A glycine near the end of a helix, flanked by tyrosine and phenylalanine, leaves its backbone open to a partner on the surface of a Vibrio ferric siderophore reductase C-terminal domain-containing protein. The partner here is a nanobody. Nothing is measured: all structures and effects on binding are a model's predictions.

Target sequence: MQDTFHQQLFSACEQISPYLAGHITQPDENMLRYNHSNEAFFEQLYSSLKTAHPEAGNGYWLTRCWDLATWQPLYIAFISVYGFRTLPDFHEFGQSQMGTFVAGFCFASSSHRHGEITELVPHAAEQLSQLFESYRVQLDEQYRCRPGFVKHLLADAIINCCLKLKAFDPSLSLDDVRNNAAMWLSAFQLPLDQIANIRESNNQEDNGMISYVRKSCCLVYKTTQGTLCEDCPRLKN

Starting nanobody, numbered sequentially along the chain: QLQLVESGGGLVQAGGSMRLSCAASRNIRFLGVGWHRQAPGKQRELVAKIWILQITYADSVKGRFTISRDNTKNTVYLQMNSLKVEDTAVYYCAAGEFETGKDYWGQGTQVTVSS

A model of the two together, with the target as the first chain:
């Protein structure tokens, strides 16, 4: 008996975040899935956010739905590509709702592809672009989830994942992070203009650390208990 | 907050061996870890790094240096064999955290290789 790539990936993911827990099983009808009707999933998630944060408004509920639907596949892609030089098949991917959060995932099989980073990034971007566009279309039917809005949120999330590659190489320079972001954004066919928001921090405690100011607001501050996100565009002005 | 403290440096003759250690102030199982070095008058350069299953070595040290870690001791090692004068540098332990995107650096340990 050998540890499969998926077993090792799931172990690494759970070590990084306890909410990033995975297993091999067929996605069921209650999961957020590729190429299936997810309208009931999004309605349940949106309603749970509205119930938990009725004061926050539809901008927050929609933004949060999107960010929650996309965070696991992005984390999994970055961990698998950089930590394993391997990529699972996101056509077989499913995600679970956990209260007002999306946490827990599955793959239907152990299908995967080994390769170099420069080969795997285009493959990851192709699969995730298809997955996320299917989410966007289904959200748009009820919640006006426009392509331009989602494009900026996705670009922000990808750039933030590129900042997390300090786990892969602590010595990444500003130029290294910008170049990695350009590679991923180009593979997703997203605009590169948000790369200019990757800067050295001028915070005295961070002392020149690399940071990012989002183009789009996370809107968490609209909740009763929320504050502005660390990378919030409102903090720059 | 993470503190990294290097040890094991010193003077060694060319052709000799030395092992560097890096003690971390908390567990390192979630971190990428690595060694960098800076010779006098030169820029700091990667020596070796490990994250999950990926290990990378600079071309100049491949086959001579080995990075490893012991998660139970919160310690990262660099085994340096067949040392050359050009390996003389200050060696820094570094770690990176995926969730926060933050990196951490030790203060360095001097390695001097005499001919």
């Amino acid at each position: 008996m050998q540890d499969t790539f998926h077993q090792q990936l799931f172990s690494a993911c759970e070590q990084i975040s306890p909410y990033l827990a995975g297993h091999i099983t067929q996605p069921d009808e209650n999961m957020l899935r590729y190429n299936h009707s997810n309208e009931a999933f999004f309605e349940q998630l949106y309603s749970s956010l509205k119930t938990a944060h009725p004061e926050a408004g539809n901008g927050y509920w929609l933004t949060r739905c999107w960010d929650l639907a996309t965070w696991q596949p992005l984390y999994i892609a970055f961990i698998s590509v950089y930590g394993f030089r391997t990529l699972p098949d996101f056509h077989e991917f499913g995600q679970s709702q956990m209260g007002t959060f999306v946490a827990g995932f599955c793959f239907a099989s152990s299908s995967h592809r080994h390769g170099e980073i420069t080969e795997l990034v285009p493959h990851a971007a192709e699969q995730l672009s298809q997955l996320f566009e299917s989410y966007r279309v289904q959200l748009d039917e009820q919640y006006r989830c426009r392509p331009g809005f989602v494009k900026h949120l996705l670009a922000d999330a990808i750039i933030n994942c590129c900042l997390k590659l300090k786990a892969f190489d602590p010595s990444l320079s500003l130029d290294d992070v910008r170049n990695n972001a350009a590679m991923w954004l180009s593979a997703f066919q997203l605009p590169l203009d948000q790369i200019a928001n990757i800067r050295e921090s001028n915070n005295q405690e961070d002392n020149g650390m690399i940071s990012y100011v989002r183009k789009s607001c996370c809107l968490v501050y609209k909740t009763t208990q929320g504050t502005l996100c660390e990378d919030c565009p409102r903090l720059k002005n | 907050q993470l503190q990294l403290v290097e040890s094991g440096g010193g003077l060694v003759q060319a052709g000799g061996s030395m092992r560097l250690s890096c003690a971390a102030s908390r567990n390192i199982r979630f971190l990428g870890v690595g060694w960098h070095r800076q010779a006098p008058g030169k820029q700091r350069e990667l020596v070796a790094k490990i994250w999950i299953l990926q290990i990378t070595y600079a071309d100049s040290v491949k086959g001579r240096f080995t990075i490893s870690r012991d998660n139970t001791k919160n310690t990262v090692y660099l085994q340096m064999n067949s040392l050359k004068v050009e390996d003389t540098a200050v060696y820094y332990c570094a770690a990176g955290e995926f969730e926060t995107g933050k990196d951490y650096w030790g203060q360095g340990t001097q390695v001097t290789v005499s001919s």

In the starting complex, the binder's CDR2 covers that glycine, G83, with L53 bonding to its backbone and W51 lying against target I79, Y82 and F168. From CDR3, F98 reaches target I16, Y75 and K164. Salt bridges join binder K49 to target D169 and binder D103 to target K166. Each variant is compared with the parent sequence, the best design up to that point.

The variant I52L/G96S ranks far worse. In the parent sequence, I52 of CDR2 rests on target A12, G83 and F84, while G96 of CDR3 skims target K166, A167 and P170. The variant cannot be placed reliably, so its contacts offer no explanation.

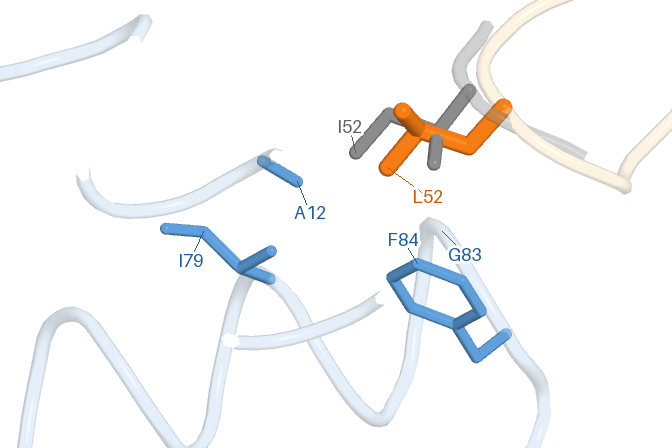
I52L beside target A12, I79, G83 and F84, with the old side chain gray, the new one orange and target residues blue. These views use one predicted model apiece and draw its polar contacts as dashes; the text goes by what most predictions agree on, which may be fewer bonds.

With I52V/G96A, the modelled interface deteriorates sharply, again leaving no dependable pose. Valine trims a carbon from the side chain facing target F84, and alanine adds one near target A167. Either lost packing or crowding could be responsible.

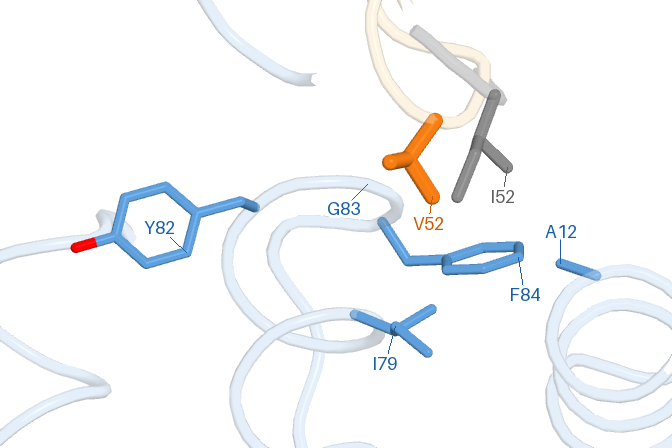
I52V laid onto the parent's pose, near target A12, Y82, G83 and F84.

Changing adjacent CDR3 residues, E97S/F98W, gives a much worse rank. Serine, like the glutamate before it, only brushes the target. Tryptophan gains target F168 and a backbone hydrogen bond to K164 but gives up F78, and binder L53 loses its bond to target G83. The larger ring may disturb the seating of CDR2.

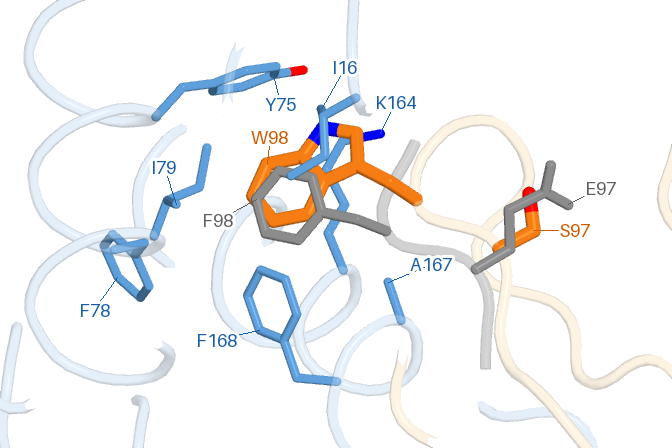
F98W and E97S with target I16, Y75, F78, K164 and F168.

F30L/W51M also ranks far worse. It removes the CDR1 ring lying on target Q15 and the CDR2 ring spanning target Y82 and F168. No trustworthy pose emerges, perhaps because flexible aliphatic chains replace these broad surfaces poorly.

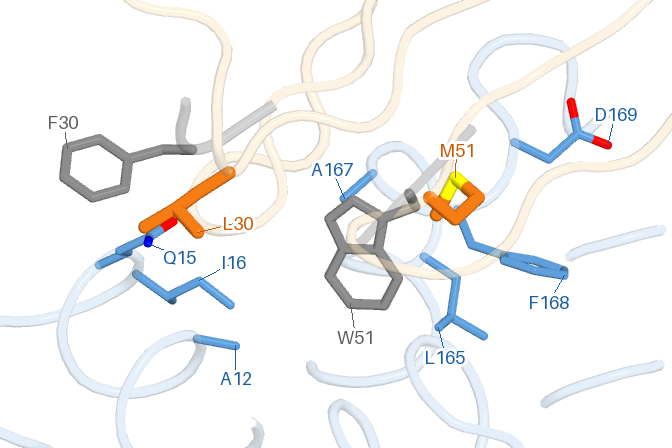
W51M and F30L superposed on the parent's pose, with target Q15, A167 and F168.

Under F98N/D103R, both in CDR3, the modelled interface deteriorates severely and the binder's placement is uncertain. A small amide replaces the ring in a largely hydrophobic patch, and a positive charge replaces the partner of target K166. Either could plausibly be costly.

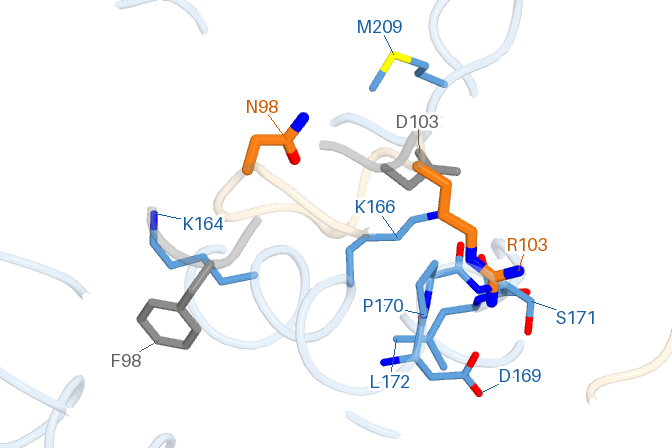
F98N and D103R laid onto the parent's pose, near target K164, K166 and P170.

A94G/D103I ranks worse. Both original CDR3 residues lean on target P170. Glycine keeps no stable contact, while isoleucine moves to target A167 and cannot form the salt bridge. Framework H36 also lets go of target S171, suggesting that this edge of the interface loosens.

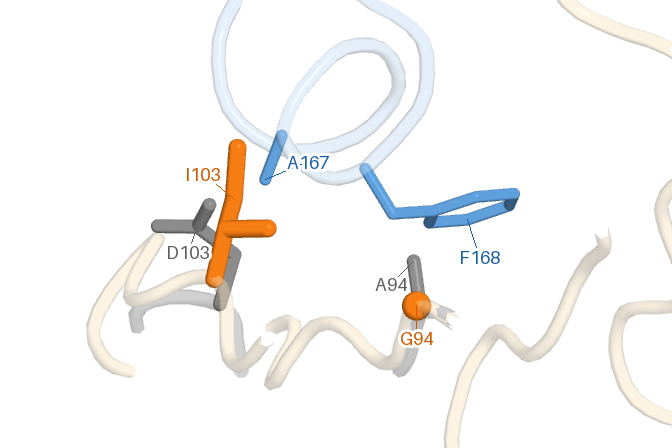
D103I and A94G by target A167 and F168, with the parent laid onto the new pose.

For R29L/G96L, the rank is far worse. In the parent sequence, R29 of CDR1 only grazes target Q15, and binder G96 lies close to target K166, A167 and P170. A leucine may find no room where that glycine sits, but the variant has no reliable pose to confirm this.

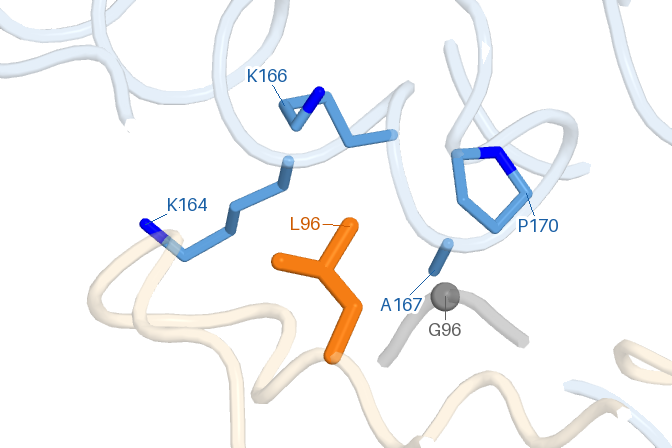
G96L near target K164, K166, A167 and P170.

F30Y/D103T ranks better and becomes the parent sequence. In CDR1, tyrosine extends the contact from target Q15 to S11 and A12. Threonine gives up the salt bridge but stays on target P170 and hydrogen-bonds to the backbone of A167. Binder W51 and F98 both now reach target L165. Broader packing may outweigh the lost charge pair, though neither change can be credited alone.

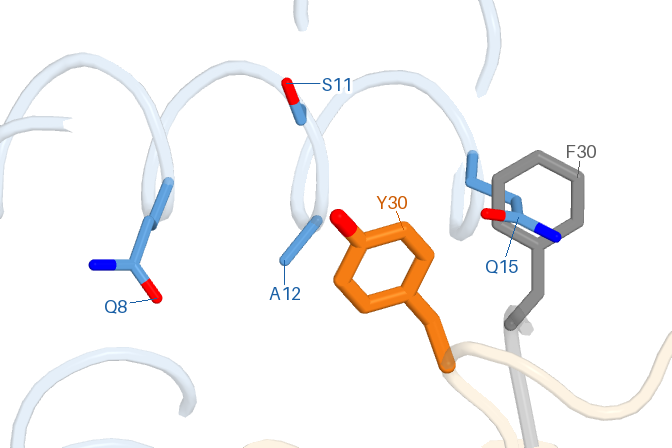
F30Y beside target Q8, S11, A12 and Q15, with the earlier binder laid onto the new pose.

The pair Q54N/G101L ranks worse. In CDR2, asparagine keeps glutamine's contacts with target G83 and R85 and adds hydrogen bonds to both and to the Y82 backbone. In CDR3, leucine meets target L163 and K164, where glycine makes little contact. Binder W51 loses target L165, but the contacts do not clearly explain the decline.

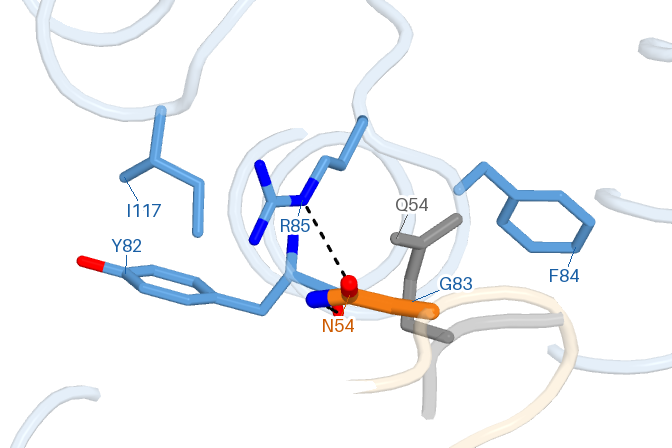
Q54N beside target Y82, G83, F84 and R85.

When CDR2 carries W51L/L53Y, the modelled interface deteriorates. Leucine touches only target D169, abandoning the hydrophobic surface that tryptophan covers, and tyrosine trades target G83 and F84 for R85. The binder shifts, and new CDR1 contacts with target Q15 and A167 apparently fail to compensate.

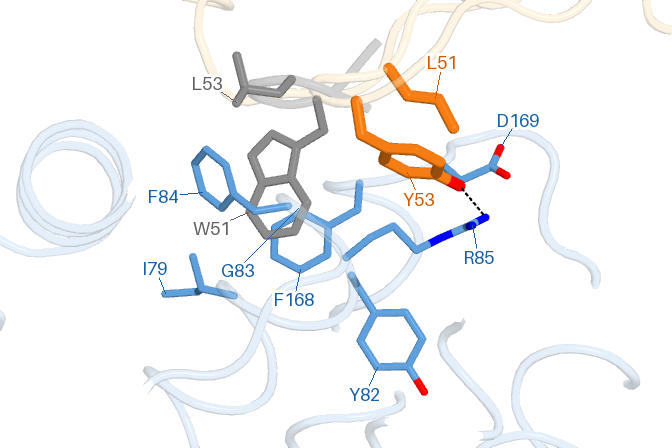
W51L and L53Y with target Y82, G83, R85, F168 and D169.

I52L/G101D ranks much worse. Leucine retains target G83 and F84 and adds A12, while aspartate stays as peripheral as glycine. The losses lie elsewhere: binder W51 and F98 leave target L165, and F98 also leaves target F168. One or both changes may unsettle these rings indirectly.

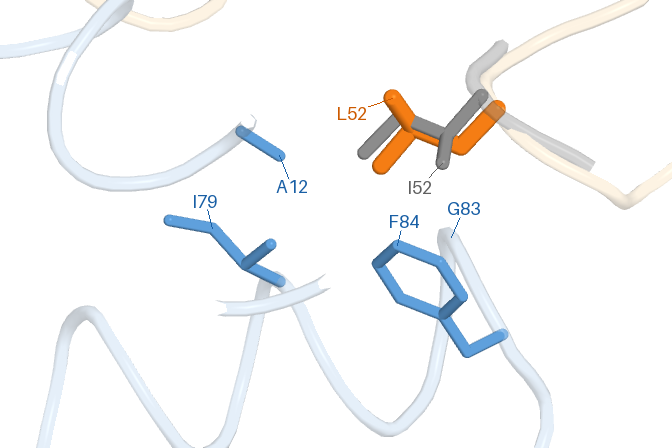
I52L among target A12, I79, G83 and F84.

With Y30F/Q54E, the rank is far worse. Phenylalanine meets the same target residues as tyrosine, and glutamate adds a salt bridge to target R85. However, binder T103 loses its hydrogen bond, and W51 and F98 lose target L165. The tyrosine hydroxyl may help position the binder, although this pair does not isolate it.

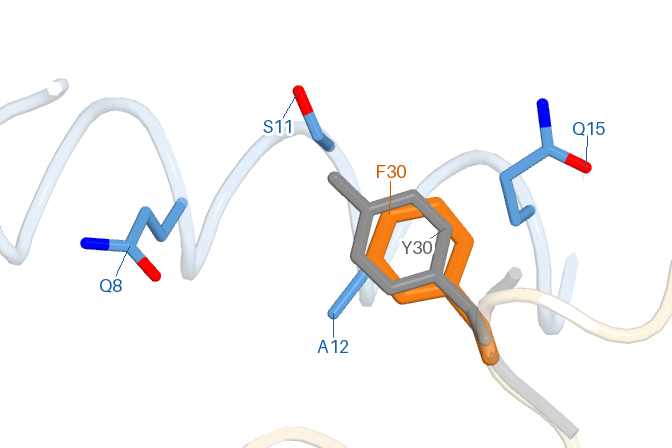
Y30F against target Q8, S11, A12 and Q15.

Under N27P/G96A, the modelled interface deteriorates greatly. Both original residues touch the target only lightly, N27 of CDR1 at target Q15 and G96 of CDR3 at target A167 and F168. Proline may constrain CDR1, or even a methyl group may be too much at 96, but the pose is too uncertain to tell.

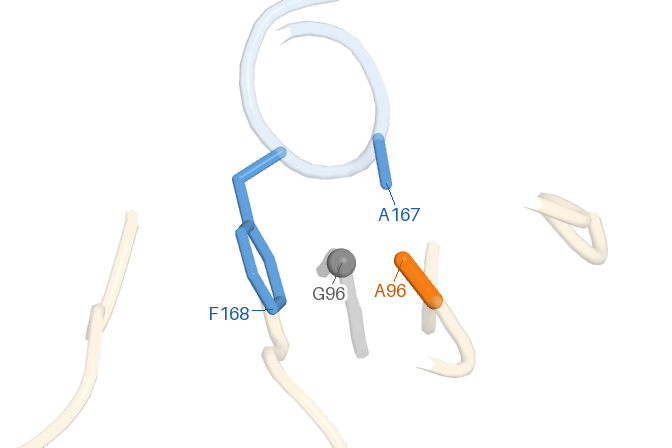
G96A next to target A167 and F168.

With R29E/L53R, the modelled interface improves, and both changes are carried forward. In CDR1, position 29 goes from grazing target Q15 to making no lasting contact. Arginine at 53 preserves leucine's backbone bond to target G83 and its packing on F84, while reaching far enough to hydrogen-bond to Q8. Binder Y30 also gains a bond to target S11. These added links to one helix may account for the gain.

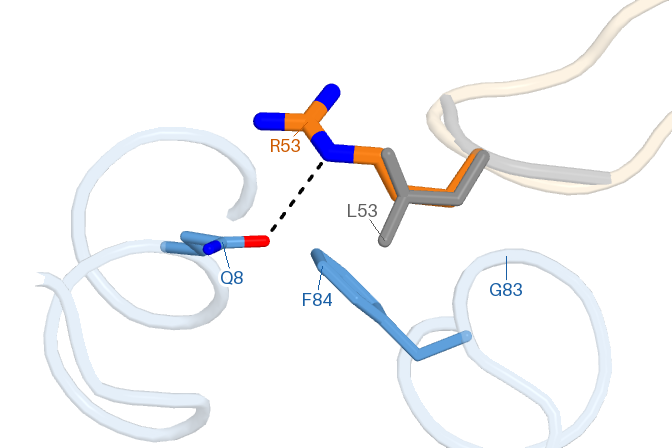
L53R with target Q8, G83 and F84.

F98Y/G101R leaves the rank essentially unchanged, so the parent sequence stays. Tyrosine keeps most of phenylalanine's packing, losing target F78 but bonding to the backbone of C161. Arginine extends to target L163, K164 and the backbone of I210. The new polar bonds may only repay the cost of shedding water.

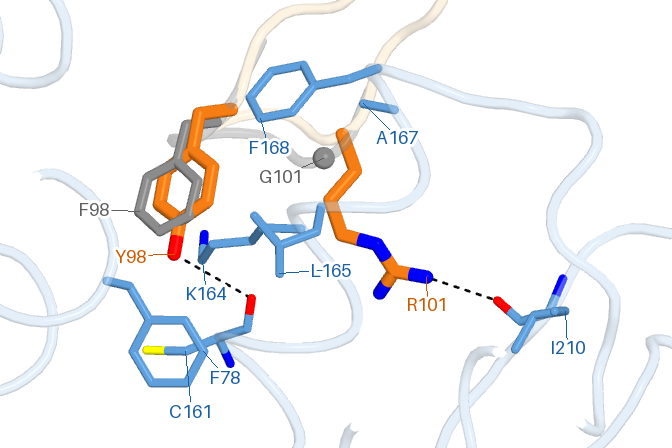
F98Y and G101R near target F78, C161, K164 and I210.

G32L/Q54E ranks better, and both changes are kept. Where the CDR1 glycine hardly reaches target F168, leucine lies against F168 and D169. Glutamate adds a salt bridge to target R85, a backbone bond to G83 and contact with Y82. Binder H36, L46 and K49 also engage target S171. Since Q54E appears in a much poorer variant too, the benefit may come from leucine or depend on the surrounding sequence.

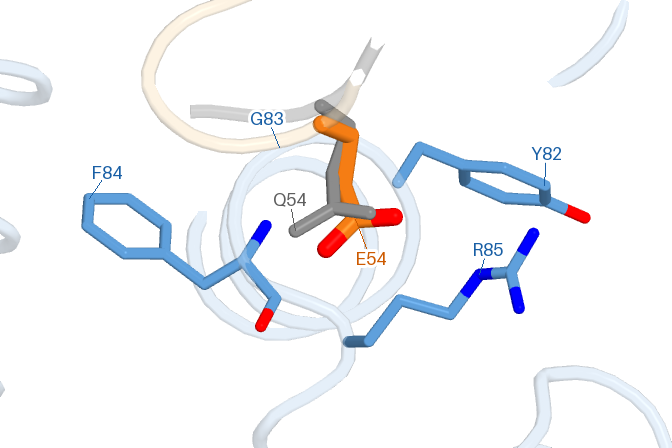
Q54E beside target Y82, G83, F84 and R85.

The best design overall carries R29E/F30Y/G32L/L53R/Q54E/D103T. It ranks far better than the start, and its interface is predicted with confidence.

Final sequence: QLQLVESGGGLVQAGGSMRLSCAASRNIEYLLVGWHRQAPGKQRELVAKIWIREITYADSVKGRFTISRDNTKNTVYLQMNSLKVEDTAVYYCAAGEFETGKTYWGQGTQVTVSS

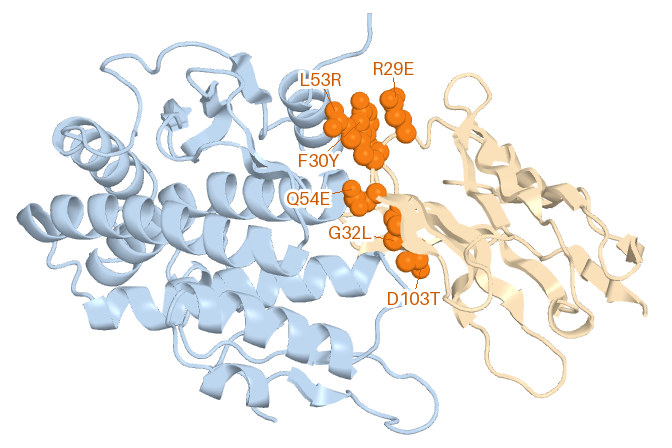
The final complex, with the target pale blue, the binder pale orange and side chains that differ from the start as orange spheres.

For this target, the predictions favor an aromatic core: binder W51 over target I79, Y82, G83 and F168, and binder F98 against target I16, Y75, K164, L165 and F168, with tyrosine apparently tolerated at 98. In CDR2 they favor isoleucine at 52, backbone bonds to target G83, a long hydrogen-bond donor at 53 and glutamate at 54 facing target R85. CDR1 is best served by tyrosine at 30 along the target's S11 to Q15 stretch and leucine at 32 over target F168. Binder K49 and E99 complement target D169 and K164, while a small polar threonine suffices at 103.

The predictions disfavor aliphatic replacements for binder W51, leucine or valine at 52, and tryptophan or asparagine at 98. They also favor keeping glycine at 96, since every variant with a side chain there lacks a reliable pose. All changes come in pairs, so these single-position preferences remain inferences. Across the series, an extra hydrogen bond or salt bridge does not by itself ensure a better rank, and the predictions generally favor adding one only where the aromatic core stays seated.